Designing a minibinder against PRTRC system protein C

How does a small helical protein grip a surface that mixes greasy side chains with exposed backbone and scattered charges? Burying the nonpolar parts is favorable, but any polar group stripped of water needs a new partner. That is the problem posed by this site on PRTRC system protein C from Thiolapillus sp. The structures and binding effects described here all come from computation, and none was measured in a laboratory.

Target sequence: MKEDTPMTTATAKPMIRTFKTGSVQLPDPDPQLSPDEVRKLYAVSYPHLASATVGEPVASGETLQYEFVPPVVKTKG

Starting binder, 89 residues: SNPYEEEFLKRFMRVLVLIVAQAKRQGNVKAIEDMLKNWKENVKSPEITKIFERIVKALMAAKSESEMKKIVEENRDDLKRVMEEVMNQ

Folding the sequences together gives this model.
């Protein structure tokens, strides 16, 4: 029952969302936006994000971190 | 004037302030340099690039978040051109 008190008492408990692309940390612009909408919005400032995917979030303490992952360009060389 | 574009423009303006404000809080000038480098590599218009760089530089020099918000509002038309250039590529 390790989640009895803090997690069950906060069924809508807000996690702090953060975003990143590579080594660049990006703030959450609007909690109403889905992560994919956030990606599209950041793509104006970071145009390589236009073709990026949204990775699975990683939880750390009170945060959920999403990564915008550019398409993998693989040379089969 | 497309209402989707008007709301998107407002959000883009807020995001630009957030990006620069975070870099300033962290002392992370490299984050701004990398943003501009990526922009230049992906957007071909020298005129629009010059506009974007000028506004970002003004945000970096701003003394407060209130001043940053004023800067983006004063440059709304130019930021709309920036947004349209990226969205049309």
């Amino acid at each position: 029952m390790k989640e009895d008190t803090p997690m069950t008492t906060a069924t809508a408990k807000p996690m702090i969302r953060t975003f990143k692309t590579g080594s660049v940390q990006l703030p959450d612009p609007d909690p109403q936006l889905s992560p994919d909408e956030v990606r599209k919005l950041y793509a104006v400032s970071y145009p390589h994000l236009a073709s990026a995917t949204v990775g699975e979030p990683v939880a750390s303490g009170e945060t959920l971190q999403y990564e915008f992952v550019p398409p993998v360009v693989k040379t089969k060389g | 004037s497309n209402p989707y574009e008007e709301e998107f423009l407002k959000r883009f303006m807020r995001v630009l302030v957030l990006i620069v404000a975070q870099a300033k809080r962290q002392g992370n000038v490299k984050a701004i340099e990398d943003m501009l480098k990526n922009w230049k590599e992906n957007v071909k218009s020298p005129e629009i690039t010059k506009i974007f760089e000028r506004i970002v530089k003004a945000l970096m020099a701003a003394k407060s978040e209130s001043e940053m918000k004023k800067i983006v509002e004063e440059n709304r038309d130019d930021l709309k051109r920036v947004m349209e250039e990226v969205m049309n590529q």

The site comprises a helical stretch of the target from Lys40 to His48, a neighboring loop that includes Pro29 and Asp30, and the strand residue Gln25. Each round mutates the binder and compares it with the baseline, the best design so far. Mutations come in pairs, so neither can be judged alone.

In round 1, binder Gln22, in helix 1, hydrogen-bonds to the backbone of target Gln25, and Val43, in helix 2, rests on target Pro47. What do Gln22 to Met and Val43 to Pro do to affinity?

Prediction: They lower it. Neither new residue holds a steady contact. Methionine cannot donate the hydrogen bond, and proline may disturb the helix. The starting design remains the baseline.

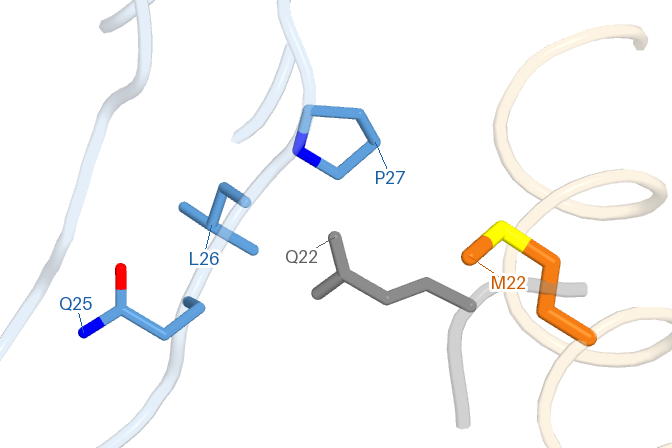
Gln22 to Met near target Gln25, Leu26 and Pro27, with the old side chain gray, the new one orange and target residues blue. In every panel, a dashed line is a polar contact in that particular model; the text goes by what most predictions agree on, which may be fewer bonds.

Round 2 concerns helix 1, where Phe8 covers target Lys40, Leu41 and Val44, and Ile19 meets target Tyr42 and Tyr46. Is binding enhanced by Phe8 to Ala with Ile19 to Gly?

Prediction: No, greatly diminished. Both positions let go, and binder Arg11 loses its salt bridge to target Asp30. The small replacements probably leave too much nonpolar surface uncovered.

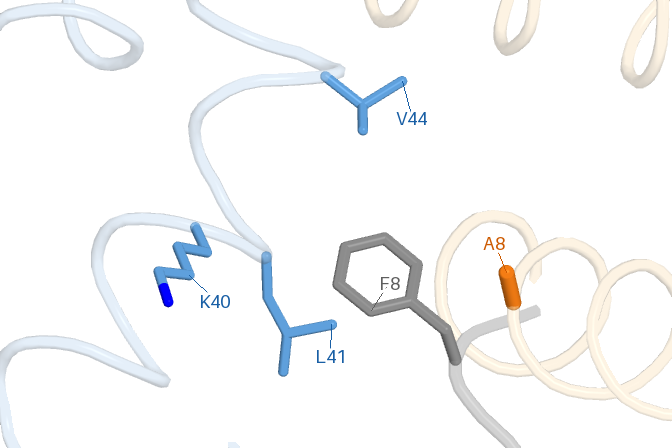
Phe8 to Ala beside target Lys40, Leu41 and Val44.

Round 3 changes Phe8 again, along with Phe52, which reaches target Ser45 from helix 3. Verdict on Phe8 to Met and Phe52 to Met?

Prediction: Strongly detrimental. Met8 only grazes target Leu41, and Met52 hardly reaches Ser45. A flexible chain seems a poor substitute for a broad, rigid ring, even though both are hydrophobic.

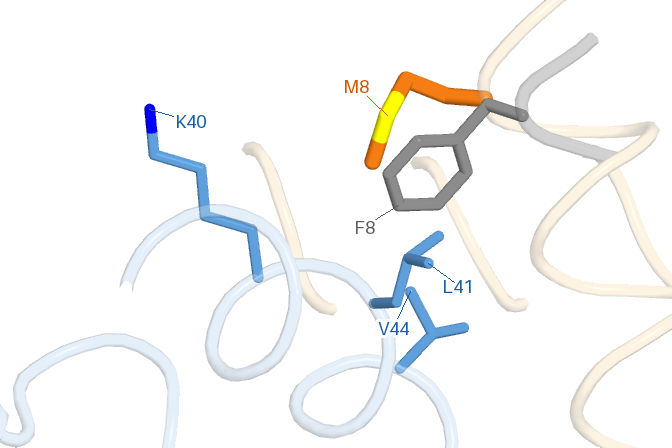
Phe8 to Met beside target Lys40, Leu41 and Val44.

In round 4, Arg11 pairs with target Asp30 and lies against Leu33 and Leu41, while binder Asn38 hydrogen-bonds to target His48. True or false: Arg11 to His with Asn38 to Ile would boost affinity.

Prediction: False; affinity goes down. His11 reaches only Leu41, and Ile38 touches target Tyr46 and His48 without hydrogen bonding. The lost polar interactions may account for the drop.

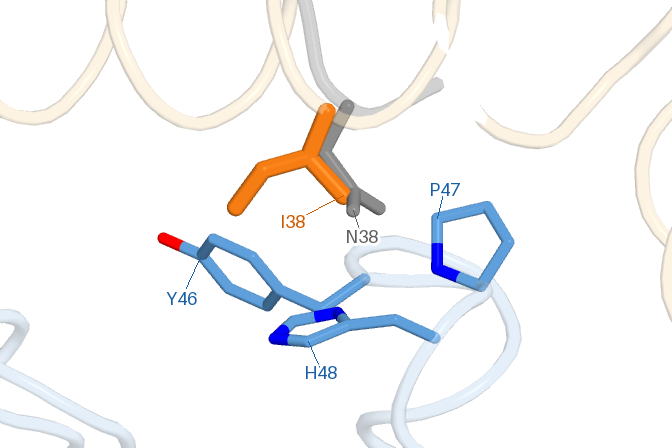
Asn38 to Ile near target Tyr46, Pro47 and His48.

Round 5 takes up Asn42 and Val43, helix 2 neighbors that both touch target Pro47. How do Asn42 to Leu and Val43 to Trp affect recognition?

Prediction: Recognition suffers badly. Both still touch Pro47 and Leu42 adds target His48, but binder Val86 loses Pro47. The extra bulk may crowd this corner.

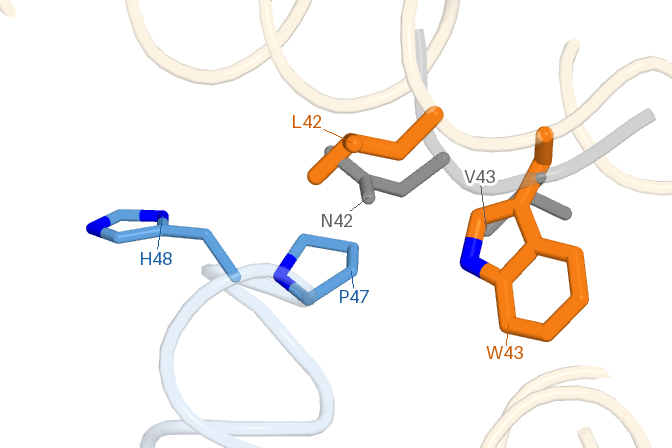
Asn42 to Leu and Val43 to Trp near target Pro47 and His48.

Round 6 alters Arg11, the partner of target Asp30, and Phe12, which sits on target Val44. Does the variant with Arg11 to Glu and Phe12 to His lose affinity?

Prediction: Yes, affinity is lost. Glu11 keeps only target Leu41, while His12 stays on Val44. Replacing a salt bridge with like charges is a plausible cause.

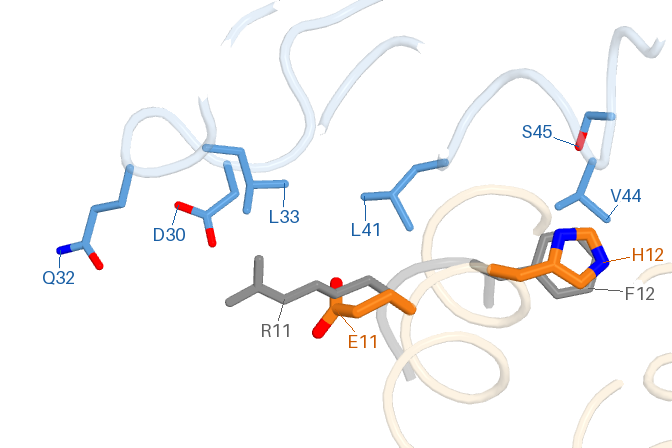
Arg11 to Glu and Phe12 to His near target Asp30, Leu33, Leu41 and Val44.

In round 7, Asn42 touches target Pro47, while Glu73, in helix 4, has no steady target contact. What do Asn42 to Asp and Glu73 to Gln do to affinity?

Prediction: They raise it. Asp42 stays on Pro47 and Gln73 remains off the interface, while binder Asn38 loses target His48 and binder Met35 loses target Ser45. The contacts do not explain the gain, though moving a negative charge could matter. Both mutations enter the baseline.

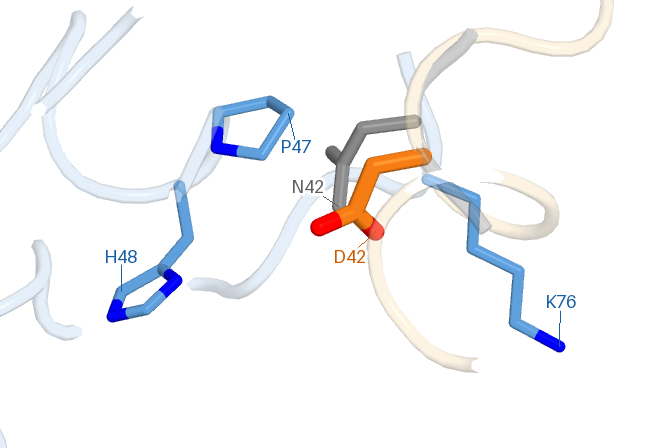
Asn42 to Asp near target Pro47, His48 and Lys76.

Round 8 revisits Ile19, against target Tyr42 and Tyr46, and Val43, against target Pro47. Is binding enhanced by Ile19 to Phe with Val43 to Phe?

Prediction: No, sharply diminished. Phe19 keeps both tyrosines and adds target Val24 and Leu26, and Phe43 keeps Pro47. More contact need not mean a better fit, and the rings may strain the packing.

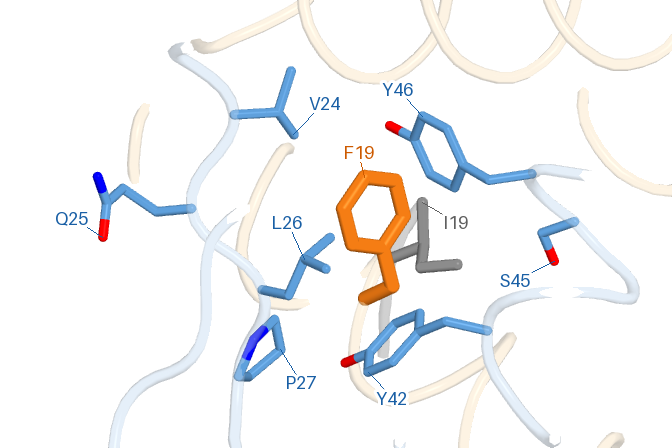
Ile19 to Phe among target Val24, Leu26, Tyr42 and Tyr46.

In round 9, Gln22 bonds to the backbone of target Gln25, and Met35, in helix 2, leans on target Tyr46. Verdict on Gln22 to Thr and Met35 to Gln?

Prediction: Highly detrimental. Thr22 trades its bond for contact with target Pro27. Gln35 keeps Tyr46 and bonds to the backbone of target Ser45, which may not repay the cost of burying an amide.

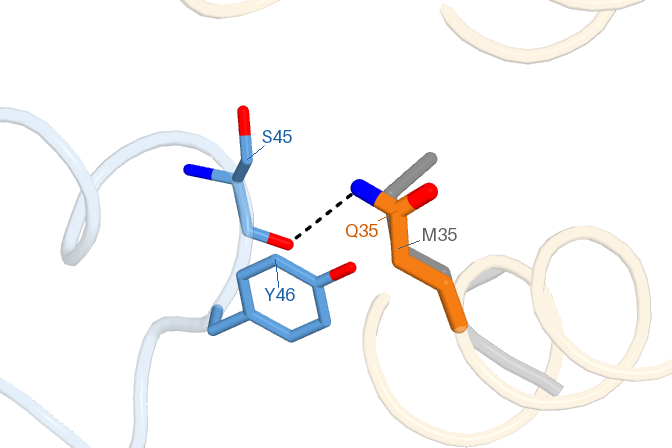
Met35 to Gln beside target Ser45 and Tyr46.

Round 10 involves Phe8, over target Lys40, Leu41 and Val44, and Met35, on target Tyr46. True or false: Phe8 to Tyr with Met35 to Ile would boost affinity.

Prediction: False; affinity falls steeply. Ile35 retains Tyr46, but Tyr8 merely brushes Lys40. The added hydroxyl may keep the ring from settling onto its nonpolar patch.

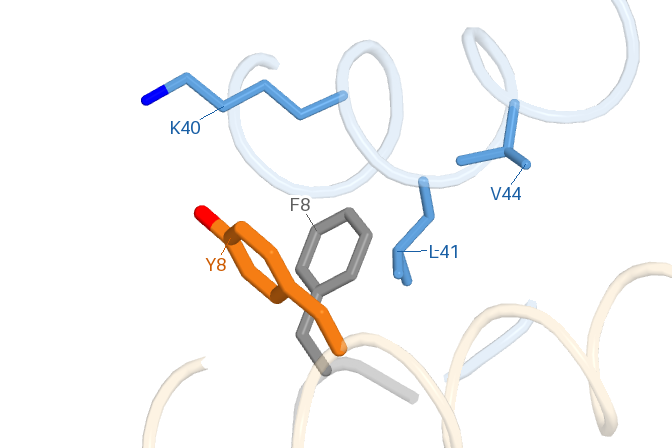
Phe8 to Tyr beside target Lys40, Leu41 and Val44.

In round 11, Arg11 lies along target Leu33 and Leu41, and Phe12 on target Val44. Could you explain the effect of Arg11 to Trp and Phe12 to Gln on recognition?

Prediction: Recognition looks essentially the same. Trp11 extends to target Pro29 and Asp30, and Gln12 keeps Val44 while bonding to the Leu41 backbone, but binder Phe8 loses Val44. Gains and losses may cancel, and the baseline stands.

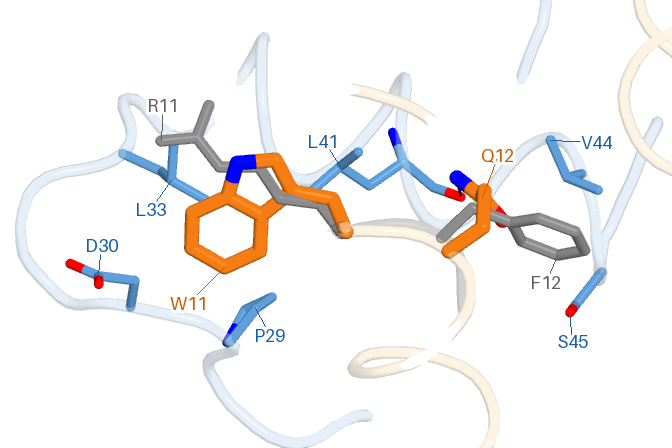
Arg11 to Trp and Phe12 to Gln near target Pro29, Asp30, Leu41 and Val44.

Round 12 pairs Phe12, on target Val44, with Ile19, on target Tyr42 and Tyr46. Does the variant with Phe12 to Lys and Ile19 to Leu lose affinity?

Prediction: Yes, a great deal. Both keep their partners and Lys12 adds target Leu41, but binder Phe8 and Val86 lose Val44, and Gln22 loses its backbone bond. A charge beside the nonpolar patch, or leucine's different branching, may shift the helix.

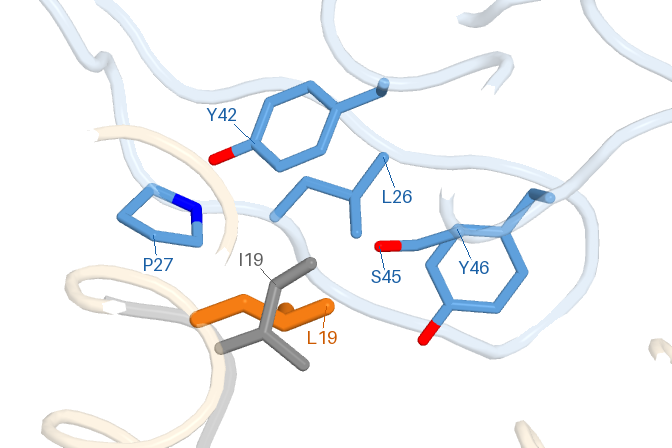
Ile19 to Leu near target Tyr42 and Tyr46.

In round 13, Gln22 bonds to the backbone of target Gln25, while Trp39, in helix 2, bonds to that of target Val44 and covers Ser45 and Pro47. What do Gln22 to Glu and Trp39 to Met do to affinity?

Prediction: They lower it sharply. Glu22 has no steady contact, and Met39 keeps the packing without the bond. Neither side chain has an NH to offer a backbone carbonyl, which likely matters.

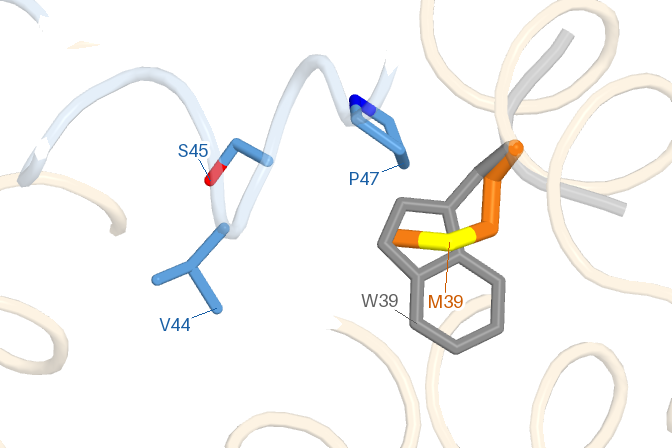
Trp39 to Met beside target Val44, Ser45 and Pro47.

Round 14 changes Asp42, on target Pro47, and Val72, a helix 4 residue off the interface. Is binding enhanced by Asp42 to Asn with Val72 to Ala?

Prediction: No, diminished. Asn42 adds target His48, and the contacts lost in round 7 return. This hints that aspartate is useful, although Ala72 could instead be weakening the binder's fold.

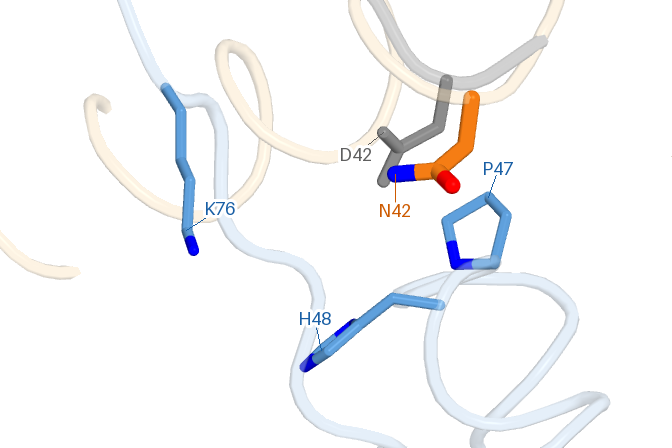
Asp42 to Asn near target Pro47, His48 and Lys76.

In round 15, Leu18, in helix 1, meets target Pro29, and Met35 meets target Tyr46. Verdict on Leu18 to Ile and Met35 to Thr?

Prediction: Very detrimental. Ile18 swaps Pro29 for target Pro27, while Thr35 stays on Tyr46. Both newcomers branch close to the backbone, which may suit these helical positions poorly.

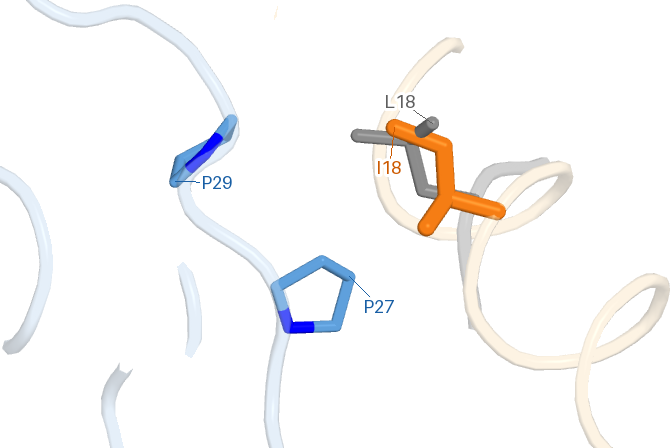
Leu18 to Ile near target Pro27 and Pro29.

Round 16 returns to Arg11, along target Leu33 and Leu41, and Gln22, bonded to target Gln25. True or false: Arg11 to Tyr with Gln22 to Phe would boost affinity.

Prediction: False; affinity drops. Tyr11 keeps both leucines and hydrogen-bonds to target Asp30, but Phe22 finds no steady partner. Losing the backbone bond may outweigh the new one.

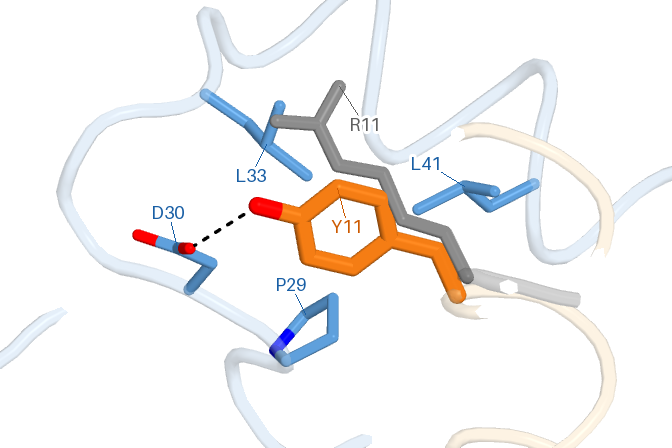
Arg11 to Tyr among target Pro29, Asp30, Leu33 and Leu41.

In round 17, Arg14, in helix 1, skims target Pro29, and Val86, in helix 4, touches target Val44 and Pro47. How might Arg14 to Lys and Val86 to Ile affect recognition?

Prediction: Recognition suffers. Lys14 bonds to the Pro29 backbone and Ile86 keeps both partners, yet binder Val43 loses Pro47 and binder Met83 loses Val44. The larger isoleucine may displace its neighbors.

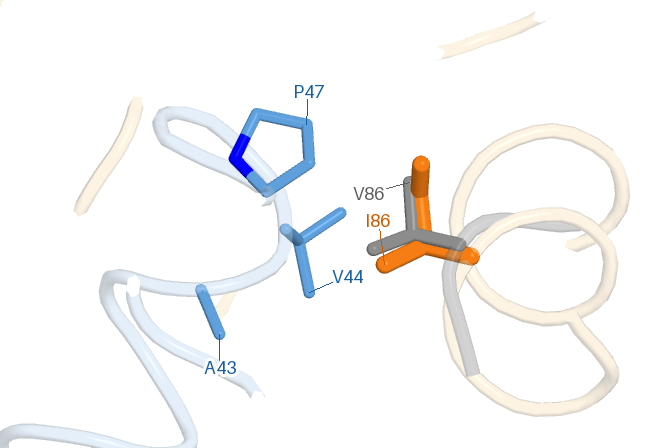
Val86 to Ile near target Ala43, Val44 and Pro47.

Round 18 alters Arg14, which hardly reaches target Pro29, and Glu85, a helix 4 residue without a steady target contact. Does the variant with Arg14 to His and Glu85 to Thr lose affinity?

Prediction: No, it gains affinity. His14 still only grazes Pro29 and Thr85 stays off the interface, so the contacts offer no explanation. Both mutations join the baseline.

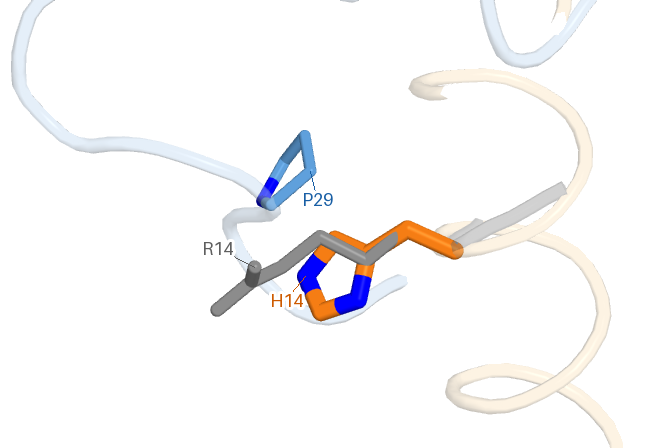
Arg14 to His near target Pro29.

In round 19, Phe12 sits on target Val44, and Ile19 on target Tyr42 and Tyr46. What do Phe12 to Tyr and Ile19 to Val do to affinity?

Prediction: Nothing meaningful; affinity holds steady. Tyr12 adds a hydrogen bond to target Ser45, but Val19 loses Tyr46 and binder Arg11 loses its salt bridge to target Asp30. The changes may offset each other, and the baseline is kept.

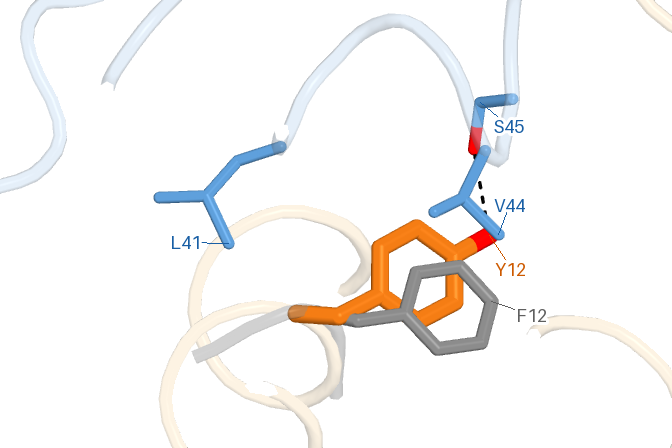
Phe12 to Tyr near target Leu41, Val44 and Ser45.

Which design comes out best? It is the round 18 baseline, carrying Arg14 to His, Asn42 to Asp, Glu73 to Gln and Glu85 to Thr. It is predicted to bind far better than the start, with a confidently modelled interface.

Final sequence: SNPYEEEFLKRFMHVLVLIVAQAKRQGNVKAIEDMLKNWKEDVKSPEITKIFERIVKALMAAKSESEMKKIVQENRDDLKRVMETVMNQ

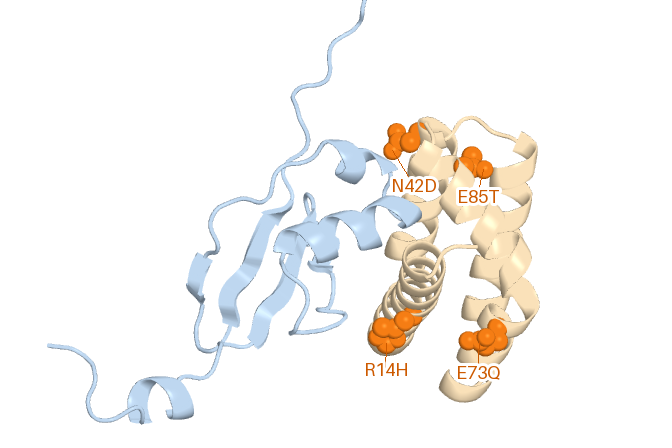
The final complex, with the target pale blue, the binder pale orange and side chains that differ from the start as orange spheres.

What does this target want from a binder? The predictions favor a closely fitted nonpolar center: Phe8 over target Lys40, Leu41 and Val44, Val15 and Leu18 at target Pro29, Ile19 on the two target tyrosines, and Met35 on target Tyr46. Binder Phe12, Met83 and Val86 gather around target Val44. The predictions also favor hydrogen-bond donors at Gln22 and Trp39, facing the target backbone, and Arg11 opposite target Asp30. Positions 11, 12 and 19 allow some latitude, since Trp11 with Gln12, and Tyr12 with Val19, are computed to be neutral.

The predicted gains come from charge changes at the rim or away from the interface, including Asp42 beside target Pro47, though no single mutation can claim them. The predictions argue against replacing Phe8, Gln22, Met35 or Trp39, putting large rings at positions 19 and 43, or placing an acid opposite target Asp30. They favor preserving the central fit over simply adding contacts.